Substitutions in a minibinder against a Rhizobium leucine-rich repeat protein

The target was a leucine-rich repeat (LRR) protein from Rhizobium, or possibly one domain of it.

Target sequence: MTSIVSSYSFTQIRSLSTAAVAAWTTEDVATLSTKQISVLSSAQITALDTEDVEVLSSQQLSAISQGAVSGLTLDQLAVLTTSAIESLTSLQIAAITTKQISALTTAQAEALTSSQVGVLSSLQIAALSPADVATCIA

Starting binder sequence: SEKDEEIKKLKEKIAKDAEELEEEIKEFLELKAAGGEGALSPKEMRRKWKKIIAKLENIRENRKKLKALLQ

Folding the sequences together gives this model.
Amino acid sequence: MTSIVSSYSFTQIRSLSTAAVAAWTTEDVATLSTKQISVLSSAQITALDTEDVEVLSSQQLSAISQGAVSGLTLDQLAVLTTSAIESLTSLQIAAITTKQISALTTAQAEALTSSQVGVLSSLQIAALSPADVATCIA
Amino acid sequence: SEKDEEIKKLKEKIAKDAEELEEEIKEFLELKAAGGEGALSPKEMRRKWKKIIAKLENIRENRKKLKALLQ
Repeated sequence: MTSIVSSYSFTQIRSLSTAAVAAWTTEDVATLSTKQISVLSSAQITALDTEDVEVLSSQQLSAISQGAVSGLTLDQLAVLTTSAIESLTSLQIAAITTKQISALTTAQAEALTSSQVGVLSSLQIAALSPADVATCIA
Repeated sequence: SEKDEEIKKLKEKIAKDAEELEEEIKEFLELKAAGGEGALSPKEMRRKWKKIIAKLENIRENRKKLKALLQ
């Protein structure tokens, strides 16, 4: 018998409180189907522990809806492998915030495919530029 | 002092690299927006992206060194 969350309907998943999602174990998260992942809201994505995000497969990660992907915290992004970064869809890449882009490690940023780089907006790419060198110099 | 001189050199290197990074980003965005003869191939796009990220890494490393000296 695996985790009970694997049997939840889409309606049940969508209705879960962020507290309920925050209580999920890595076993719970590992058993979620791509369709169950796809109905998670940005608030529910934010509530996942970093350990839970770390165990998501590439297929599960790519199933996060474009509307929810901005919910990934900087700590959650930091635990993604380069393979996980490569698996993000063009819609997901286009939806990540400038804060999320600026938080990518060098390895993660290098891992972006030409297709993923191609869909980045000028605002997202400009976020890589040092925002203010004066704080380092002054 | 030696520490003050090292801080000065790091600040100058960071500022120069940041200026170069901004110019590379600006050029990249212009080429990315170009159609026809100015368009980047997928391979050229990835090559320029890697160059941008390498420059960013140099800046991040030097900022870490500077932070350590300033405590």

Every structure and every effect on binding described here was predicted by computer, not measured.

1. The first step made two substitutions in the binder, F28->G in helix 1 and L66->M in helix 2. F28 had rested against the target's V117 and I125, while L66 had no lasting contact. The variant was predicted to bind far worse than the starting design, which remained the incumbent. Neither new residue engaged the target, and the binder's M45 lost its hold on V117 and G118. Removing the ring probably left a hydrophobic patch uncovered, though L66->M may have contributed.

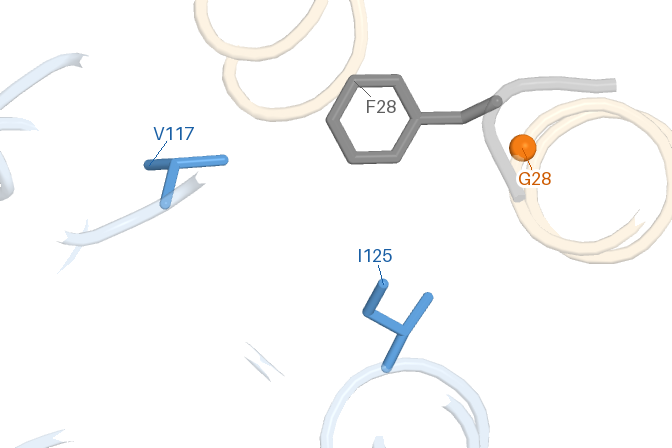
F28->G beside the target's V117 and I125, with the old side chain in gray, the new one in orange and target residues in blue. These views use one predicted model apiece and draw its polar contacts as dashes; some don't hold up in repeat predictions, and the text doesn't count them.

2. F28->H, on its own, replaced the same ring over V117 and I125 with a smaller, more polar one. Predicted binding was worse. Histidine reached I125 but not V117, and the binder's M45 again came away from the target. This nonpolar surface seemed to prefer a large hydrophobic partner.

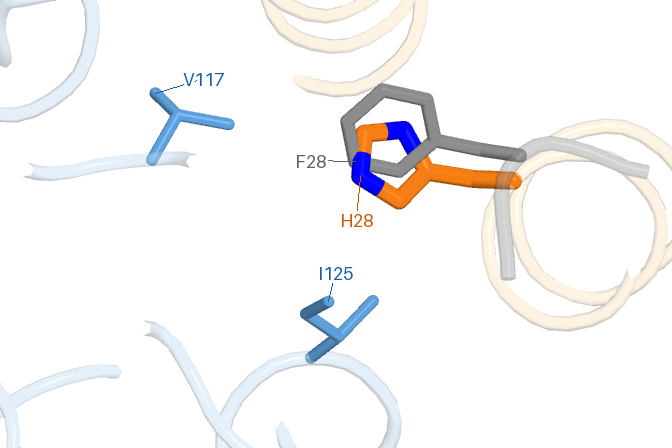
F28->H with the target's V117 and I125.

3. Next came I25->W in helix 1 and R46->N in helix 2. I25 had lain against the target's L128 and S129, and R46 had hydrogen-bonded to the backbone of L112. The pair was predicted to bind far worse, and no reliable placement on the target emerged. Tryptophan may have been too bulky, or asparagine too short to reach the backbone.

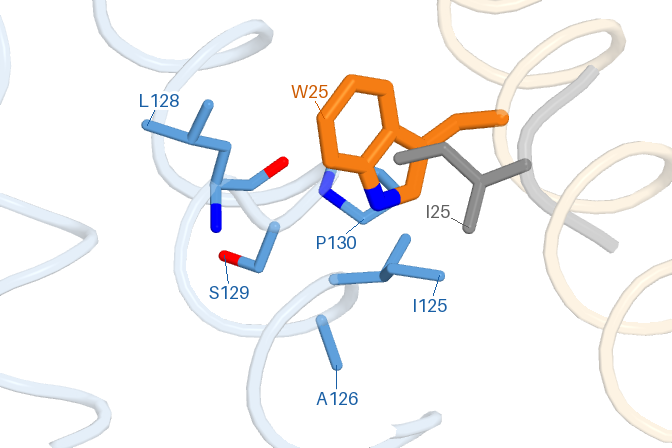
I25->W with the target's I125, A126, L128, S129 and P130.

4. This step combined K11->D, W49->G and E57->S. K11 had touched the target's I137 and bonded to its backbone, and E57 had hydrogen-bonded to T106. W49, in helix 2, had nestled among L112, V117, L120, I125 and L128 while bonding to the backbone of A109. Predicted binding became far worse, leaving the binder without a well-defined position. Emptying the tryptophan's hydrophobic pocket was the obvious suspect, but the other substitutions could have shared the blame.

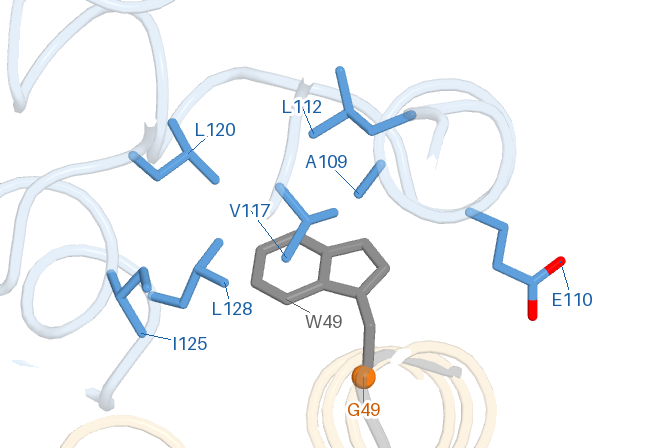
W49->G, laid onto the earlier design's pose, with the target's A109, E110, L112, V117, L120, I125 and L128.

5. K11->R changed only the helix 1 lysine that met the target's I137. The variant was predicted to bind about as well as the incumbent and was not kept. Arginine made the same packing contact and backbone hydrogen bond, suggesting that either long, positive side chain could do this job.

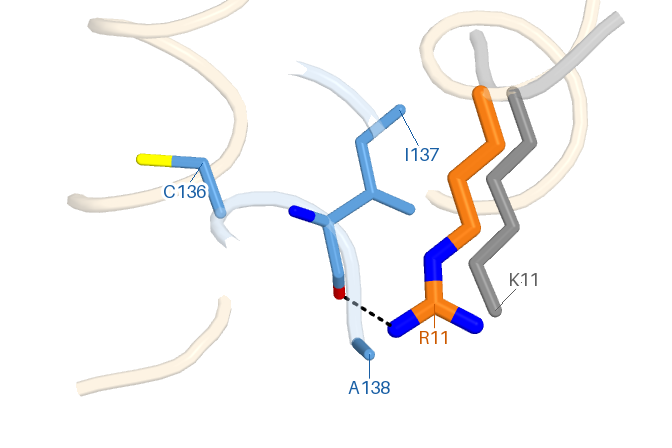
K11->R with the target's C136, I137 and A138.

6. L70->R altered the end of helix 2, where leucine had made no sustained contact with the target. This design was predicted to bind better and became the incumbent. R70 hydrogen-bonded to the backbone of C136 and A138, and the binder's R63 gained a salt bridge to D132. Arginine's reach and hydrogen-bond donors probably suited the exposed backbone oxygens at the end of the target chain.

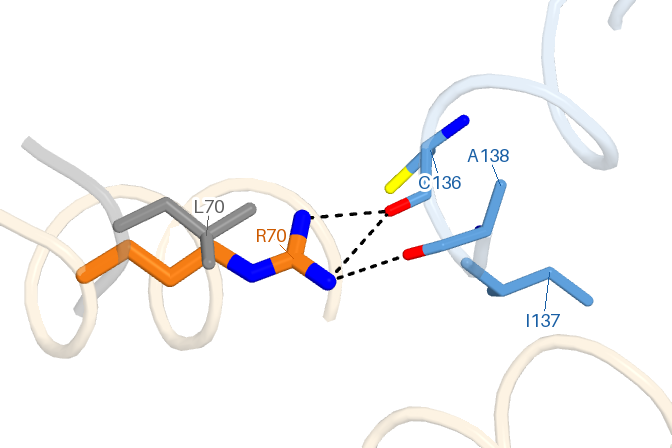
L70->R with the target's C136, I137 and A138.

7. With R70 in place, I59->M lengthened a helix 2 residue that had only grazed the target's P130. Predicted binding was essentially unchanged, so I59 stayed. Methionine settled against P130, but the binder's E22 lost a hydrogen bond to S129, and the two effects may have cancelled.

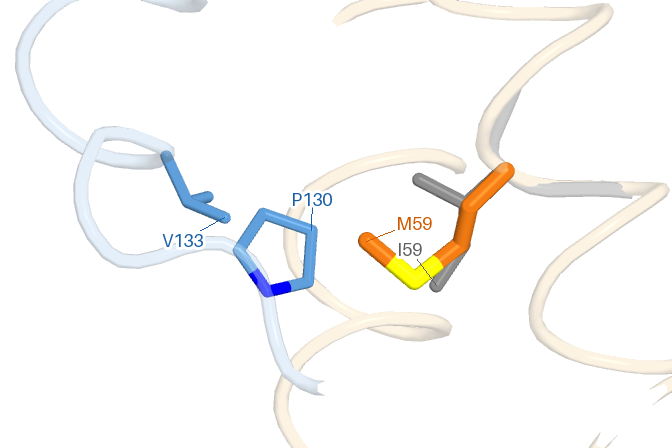
I59->M with the target's P130 and V133.

8. K32->D reversed a charge in helix 1. The lysine had lain against the target's G118 and I125 and donated hydrogen bonds to the backbone of G118 and L120. The result was a design predicted to bind far worse. Aspartate made no stable contact, likely because a short, negative side chain could neither reach those carbonyl oxygens nor donate to them.

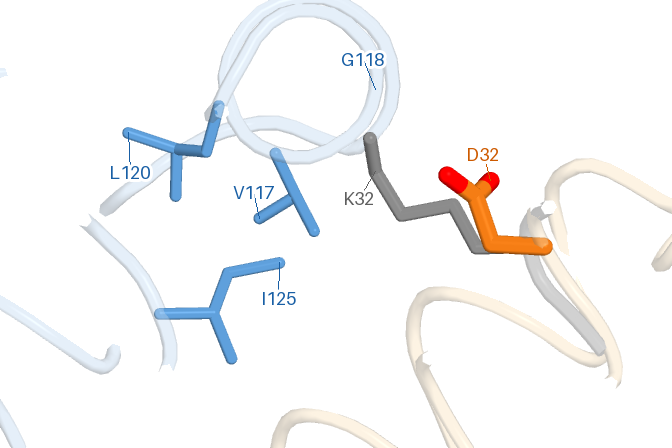
K32->D with the target's V117, G118, L120 and I125.

9. F28->L, I53->A and I59->V each shrank a hydrophobic side chain. F28 had covered the target's V117 and I125, I53 in helix 2 had sat on T106, A109 and E110, and I59 had brushed P130. Together they were predicted to make binding far worse. L28 held only I125, A53 scarcely reached its former partners, and V59 just skimmed V133. Looser packing was the likely cause, though no one substitution could be singled out.

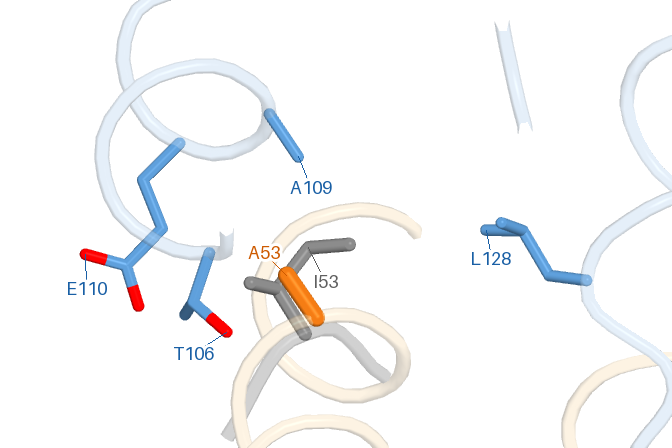
I53->A with the target's T106, A109, E110 and L128.

10. L29->F was paired with P42->K. L29, in helix 1, had leaned on the target's S122 and I125, and P42, in helix 2, had lightly touched S114. The model predicted far worse binding and found no dependable arrangement for the complex. The ring may have crowded its site, or losing proline may have disturbed the beginning of helix 2, but there were no contacts to settle the question.

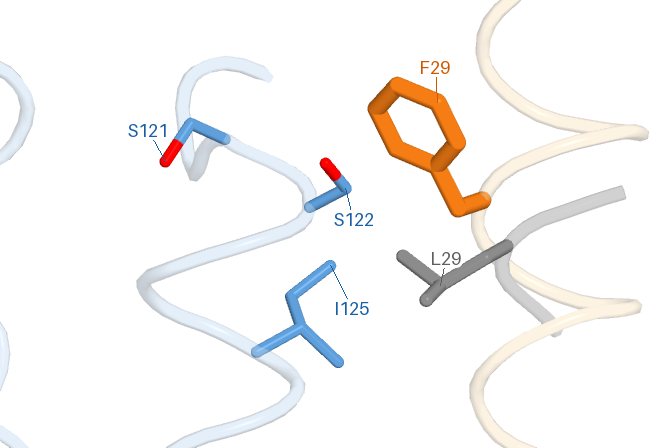
L29->F with the target's S121, S122 and I125.

11. This step brought together L21->K, F28->L and R46->H. L21, in helix 1, had been at the fringe of the target's S129 and P130, F28 had covered V117 and I125, and R46 had bonded to the backbone of E110 and L112. The variant was predicted to bind worse, even though it made new contacts. K21 bonded to the backbone of L128, and H46 lay against T113, S114 and V117, keeping the bond to L112 but not to E110. L28 missed V117, as had every replacement at that position, which may have been part of the cost.

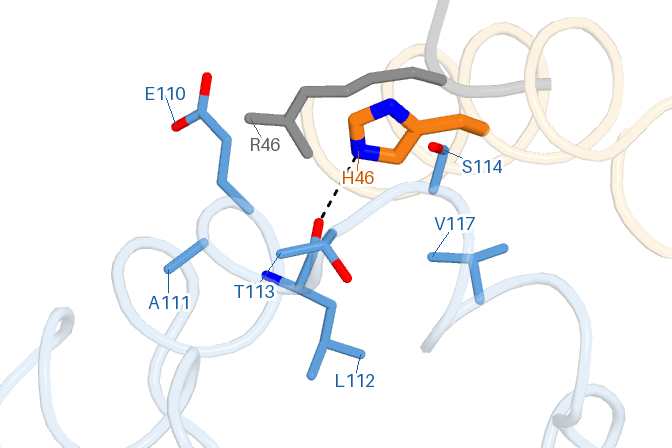
R46->H with the target's E110, A111, L112, T113, S114 and V117.

12. K32->G removed the side chain that bonded to the target's backbone at G118 and L120 and rested on I125. Far worse binding was predicted. Glycine had no persistent contact, and the binder's W49 and L56 also lost some packing. Since a neutral replacement fared badly too, the aspartate result in step 8 probably reflected the loss of lysine's contacts, beyond any effect of negative charge.

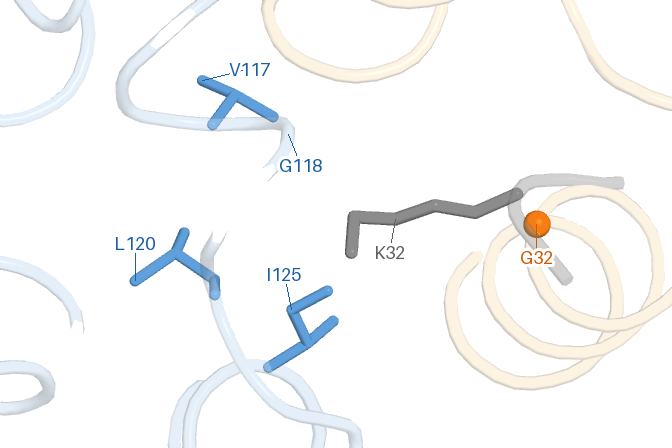
K32->G with the target's V117, G118, L120 and I125.

13. M45->I and E57->R both fell in helix 2, where M45 had touched the target's V117 and G118 and E57 had hydrogen-bonded to T106. The pair was predicted to bind better, and both substitutions joined R70 in the incumbent. I45 fitted against S114 and V117, while R57 stayed on T106 and formed a salt bridge with E110. Swapping a like charge for an opposite one near E110 plausibly helped, although isoleucine's share was not tested separately.

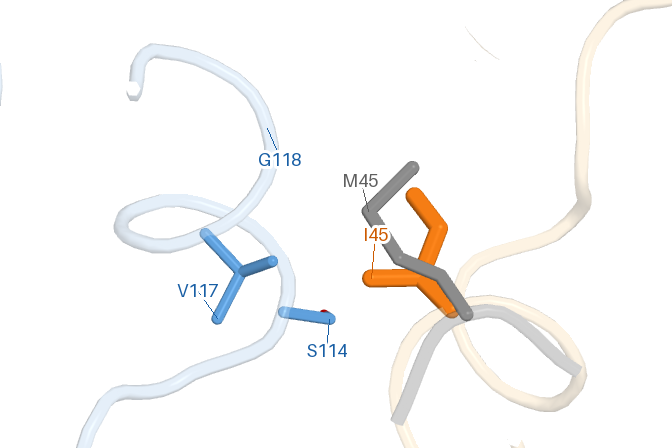
M45->I with the target's S114, V117 and G118.

14. E27->R reversed the charge of a helix 1 residue with no regular target contact. It made little difference to predicted binding and was not retained. Arginine did not engage the target either, suggesting that added positive charge needed a partner within reach to be useful.

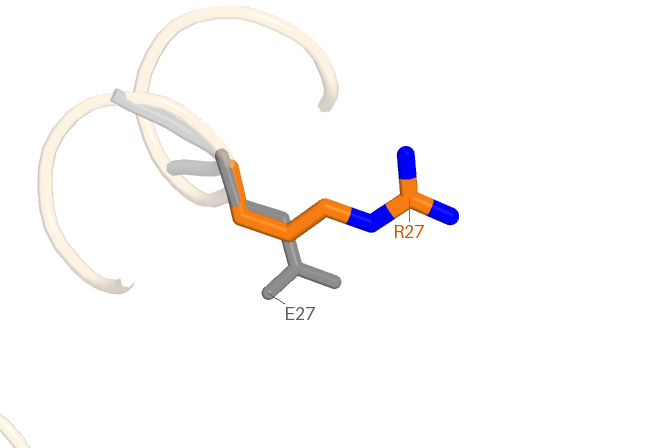
E27->R, with no target residue close enough to be drawn.

15. L29->S, W49->H and L56->D put polar residues at hydrophobic positions. L29 had met the target's S122 and I125, W49 had filled the pocket from A109 to L128, and L56 in helix 2 had touched T106 and L128. This variant was predicted to bind far worse and had no trustworthy docked position. Burying polar groups, especially a charged aspartate, was probably costly, but the individual effects could not be separated.

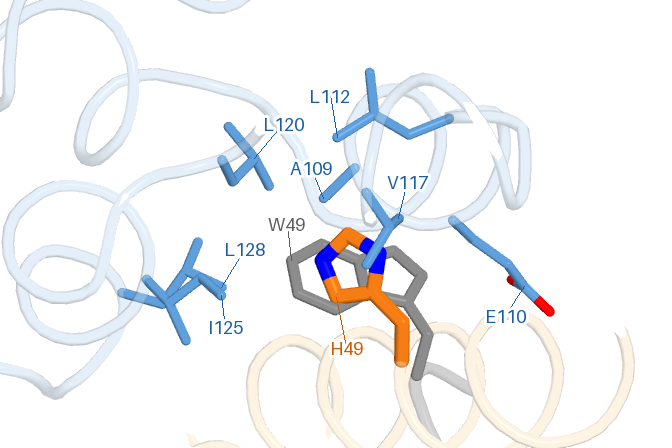
W49->H, laid onto the earlier design's pose, with the target's A109, E110, L112, V117, L120, I125 and L128.

16. E23->A and L29->I in helix 1 were combined with R63->M in helix 2. E23 had not engaged the target, L29 had lain on S122 and I125, and R63 had touched C136. The design was predicted to bind better and took over as the incumbent with all three substitutions. A23 stayed clear of the target, and I29 kept leucine's partners. M63 spread across D132, V133 and C136, and the binder's L66 reached I137. The broader packing near the target's end offered the likeliest explanation, though methionine was never tried alone.

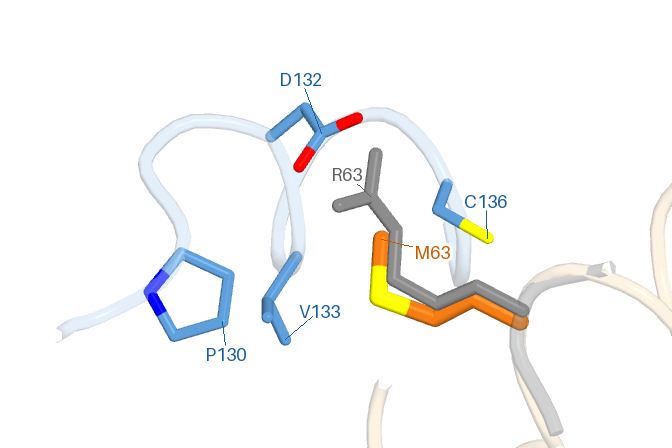
R63->M with the target's P130, D132, V133 and C136.

17. A18->E, K50->R and R70->Y were made together. A18, in helix 1, had sat against the target's V133, K50 in helix 2 had barely reached E110, and R70 had bonded to the backbone of C136 and A138. Binding was predicted to be worse. E18 touched P130 instead, R50 lay against E110, and Y70 rested on I137 without arginine's hydrogen bonds. The binder's K11 also lost its bond to A138. A weaker hold on the chain end would fit step 6, but placing glutamate beside nonpolar residues may also have hurt.

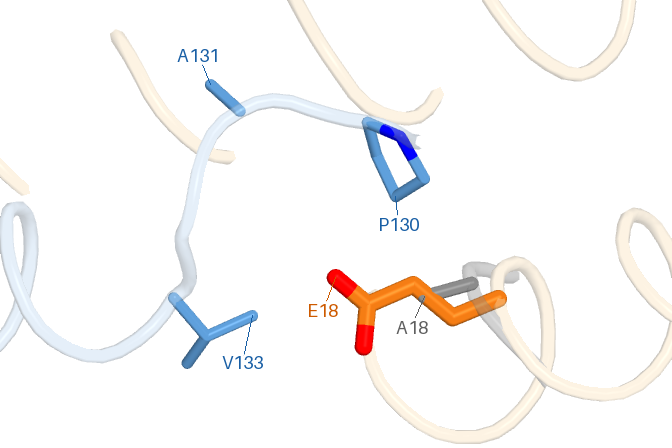
A18->E with the target's P130, A131 and V133.

18. K32->L and W49->F replaced hydrogen-bond donors with purely hydrophobic residues. K32 had bonded to the target's backbone at V117, G118 and L120, and W49 had occupied its pocket while bonding to A109. The combination was predicted to bind worse and was dropped. L32 only glanced off V117 and I125. F49 kept L112, V117 and L128 but lost A109, L120 and I125. Hydrophobic bulk apparently could not make up for the missing backbone bonds and the less completely filled pocket.

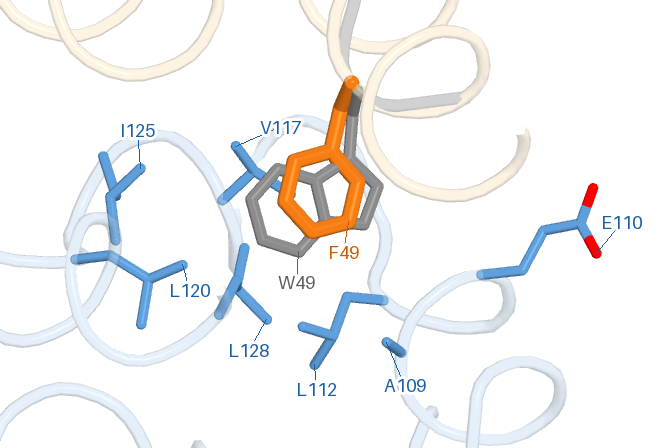
W49->F with the target's A109, E110, L112, V117, L120, I125 and L128.

The best design overall came from step 16 and carried E23->A, L29->I, M45->I, E57->R, R63->M and L70->R. It was predicted to bind far better than the starting design, with a confidently modelled interface.

Final binder sequence: SEKDEEIKKLKEKIAKDAEELEAEIKEFIELKAAGGEGALSPKEIRRKWKKIIAKLRNIRENMKKLKALRQ

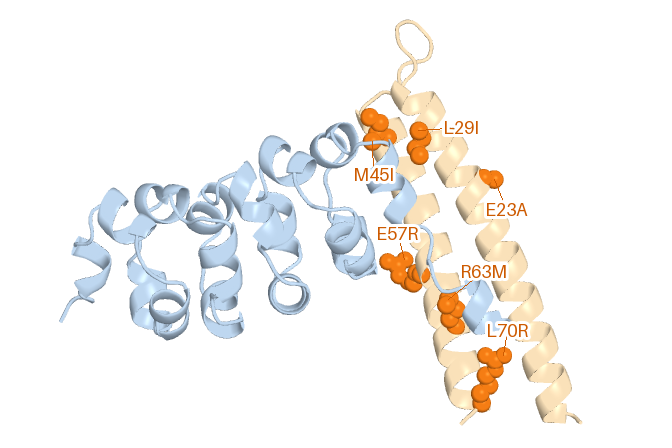
The whole final complex, with the target in pale blue, the binder in pale orange and the side chains that differ from the start as orange spheres.

Against this target, the predictions favored a close-fitting hydrophobic center. The binder's W49 filled the pocket lined by the target's L112, V117, L120, I125 and L128, and F28 covered V117 and I125 beside it. Aliphatic side chains at binder positions 25, 29, 45, 53 and 56 surrounded them, and M63 extended the packing to the target's V133 and C136. Most of these positions were changed only in combinations, so their individual importance was less certain.

Around that center, the predictions favored long, positive side chains that could reach backbone oxygens. The clearest cases were the binder's K32, at the target's V117, G118 and L120, and R70, at C136 and A138. R46 and R60 made similar bonds, and position 11 accepted lysine or arginine. In the final model, the binder's R57 and K67 also paired with the target's E110 and D132.

The predictions argued against shortening K32, replacing F28 or W49 with smaller residues, and putting polar groups into the hydrophobic center. Variants with large rings at positions 25 or 29 also fared badly, although each carried another substitution. Positive charge out of reach of the target brought no predicted gain.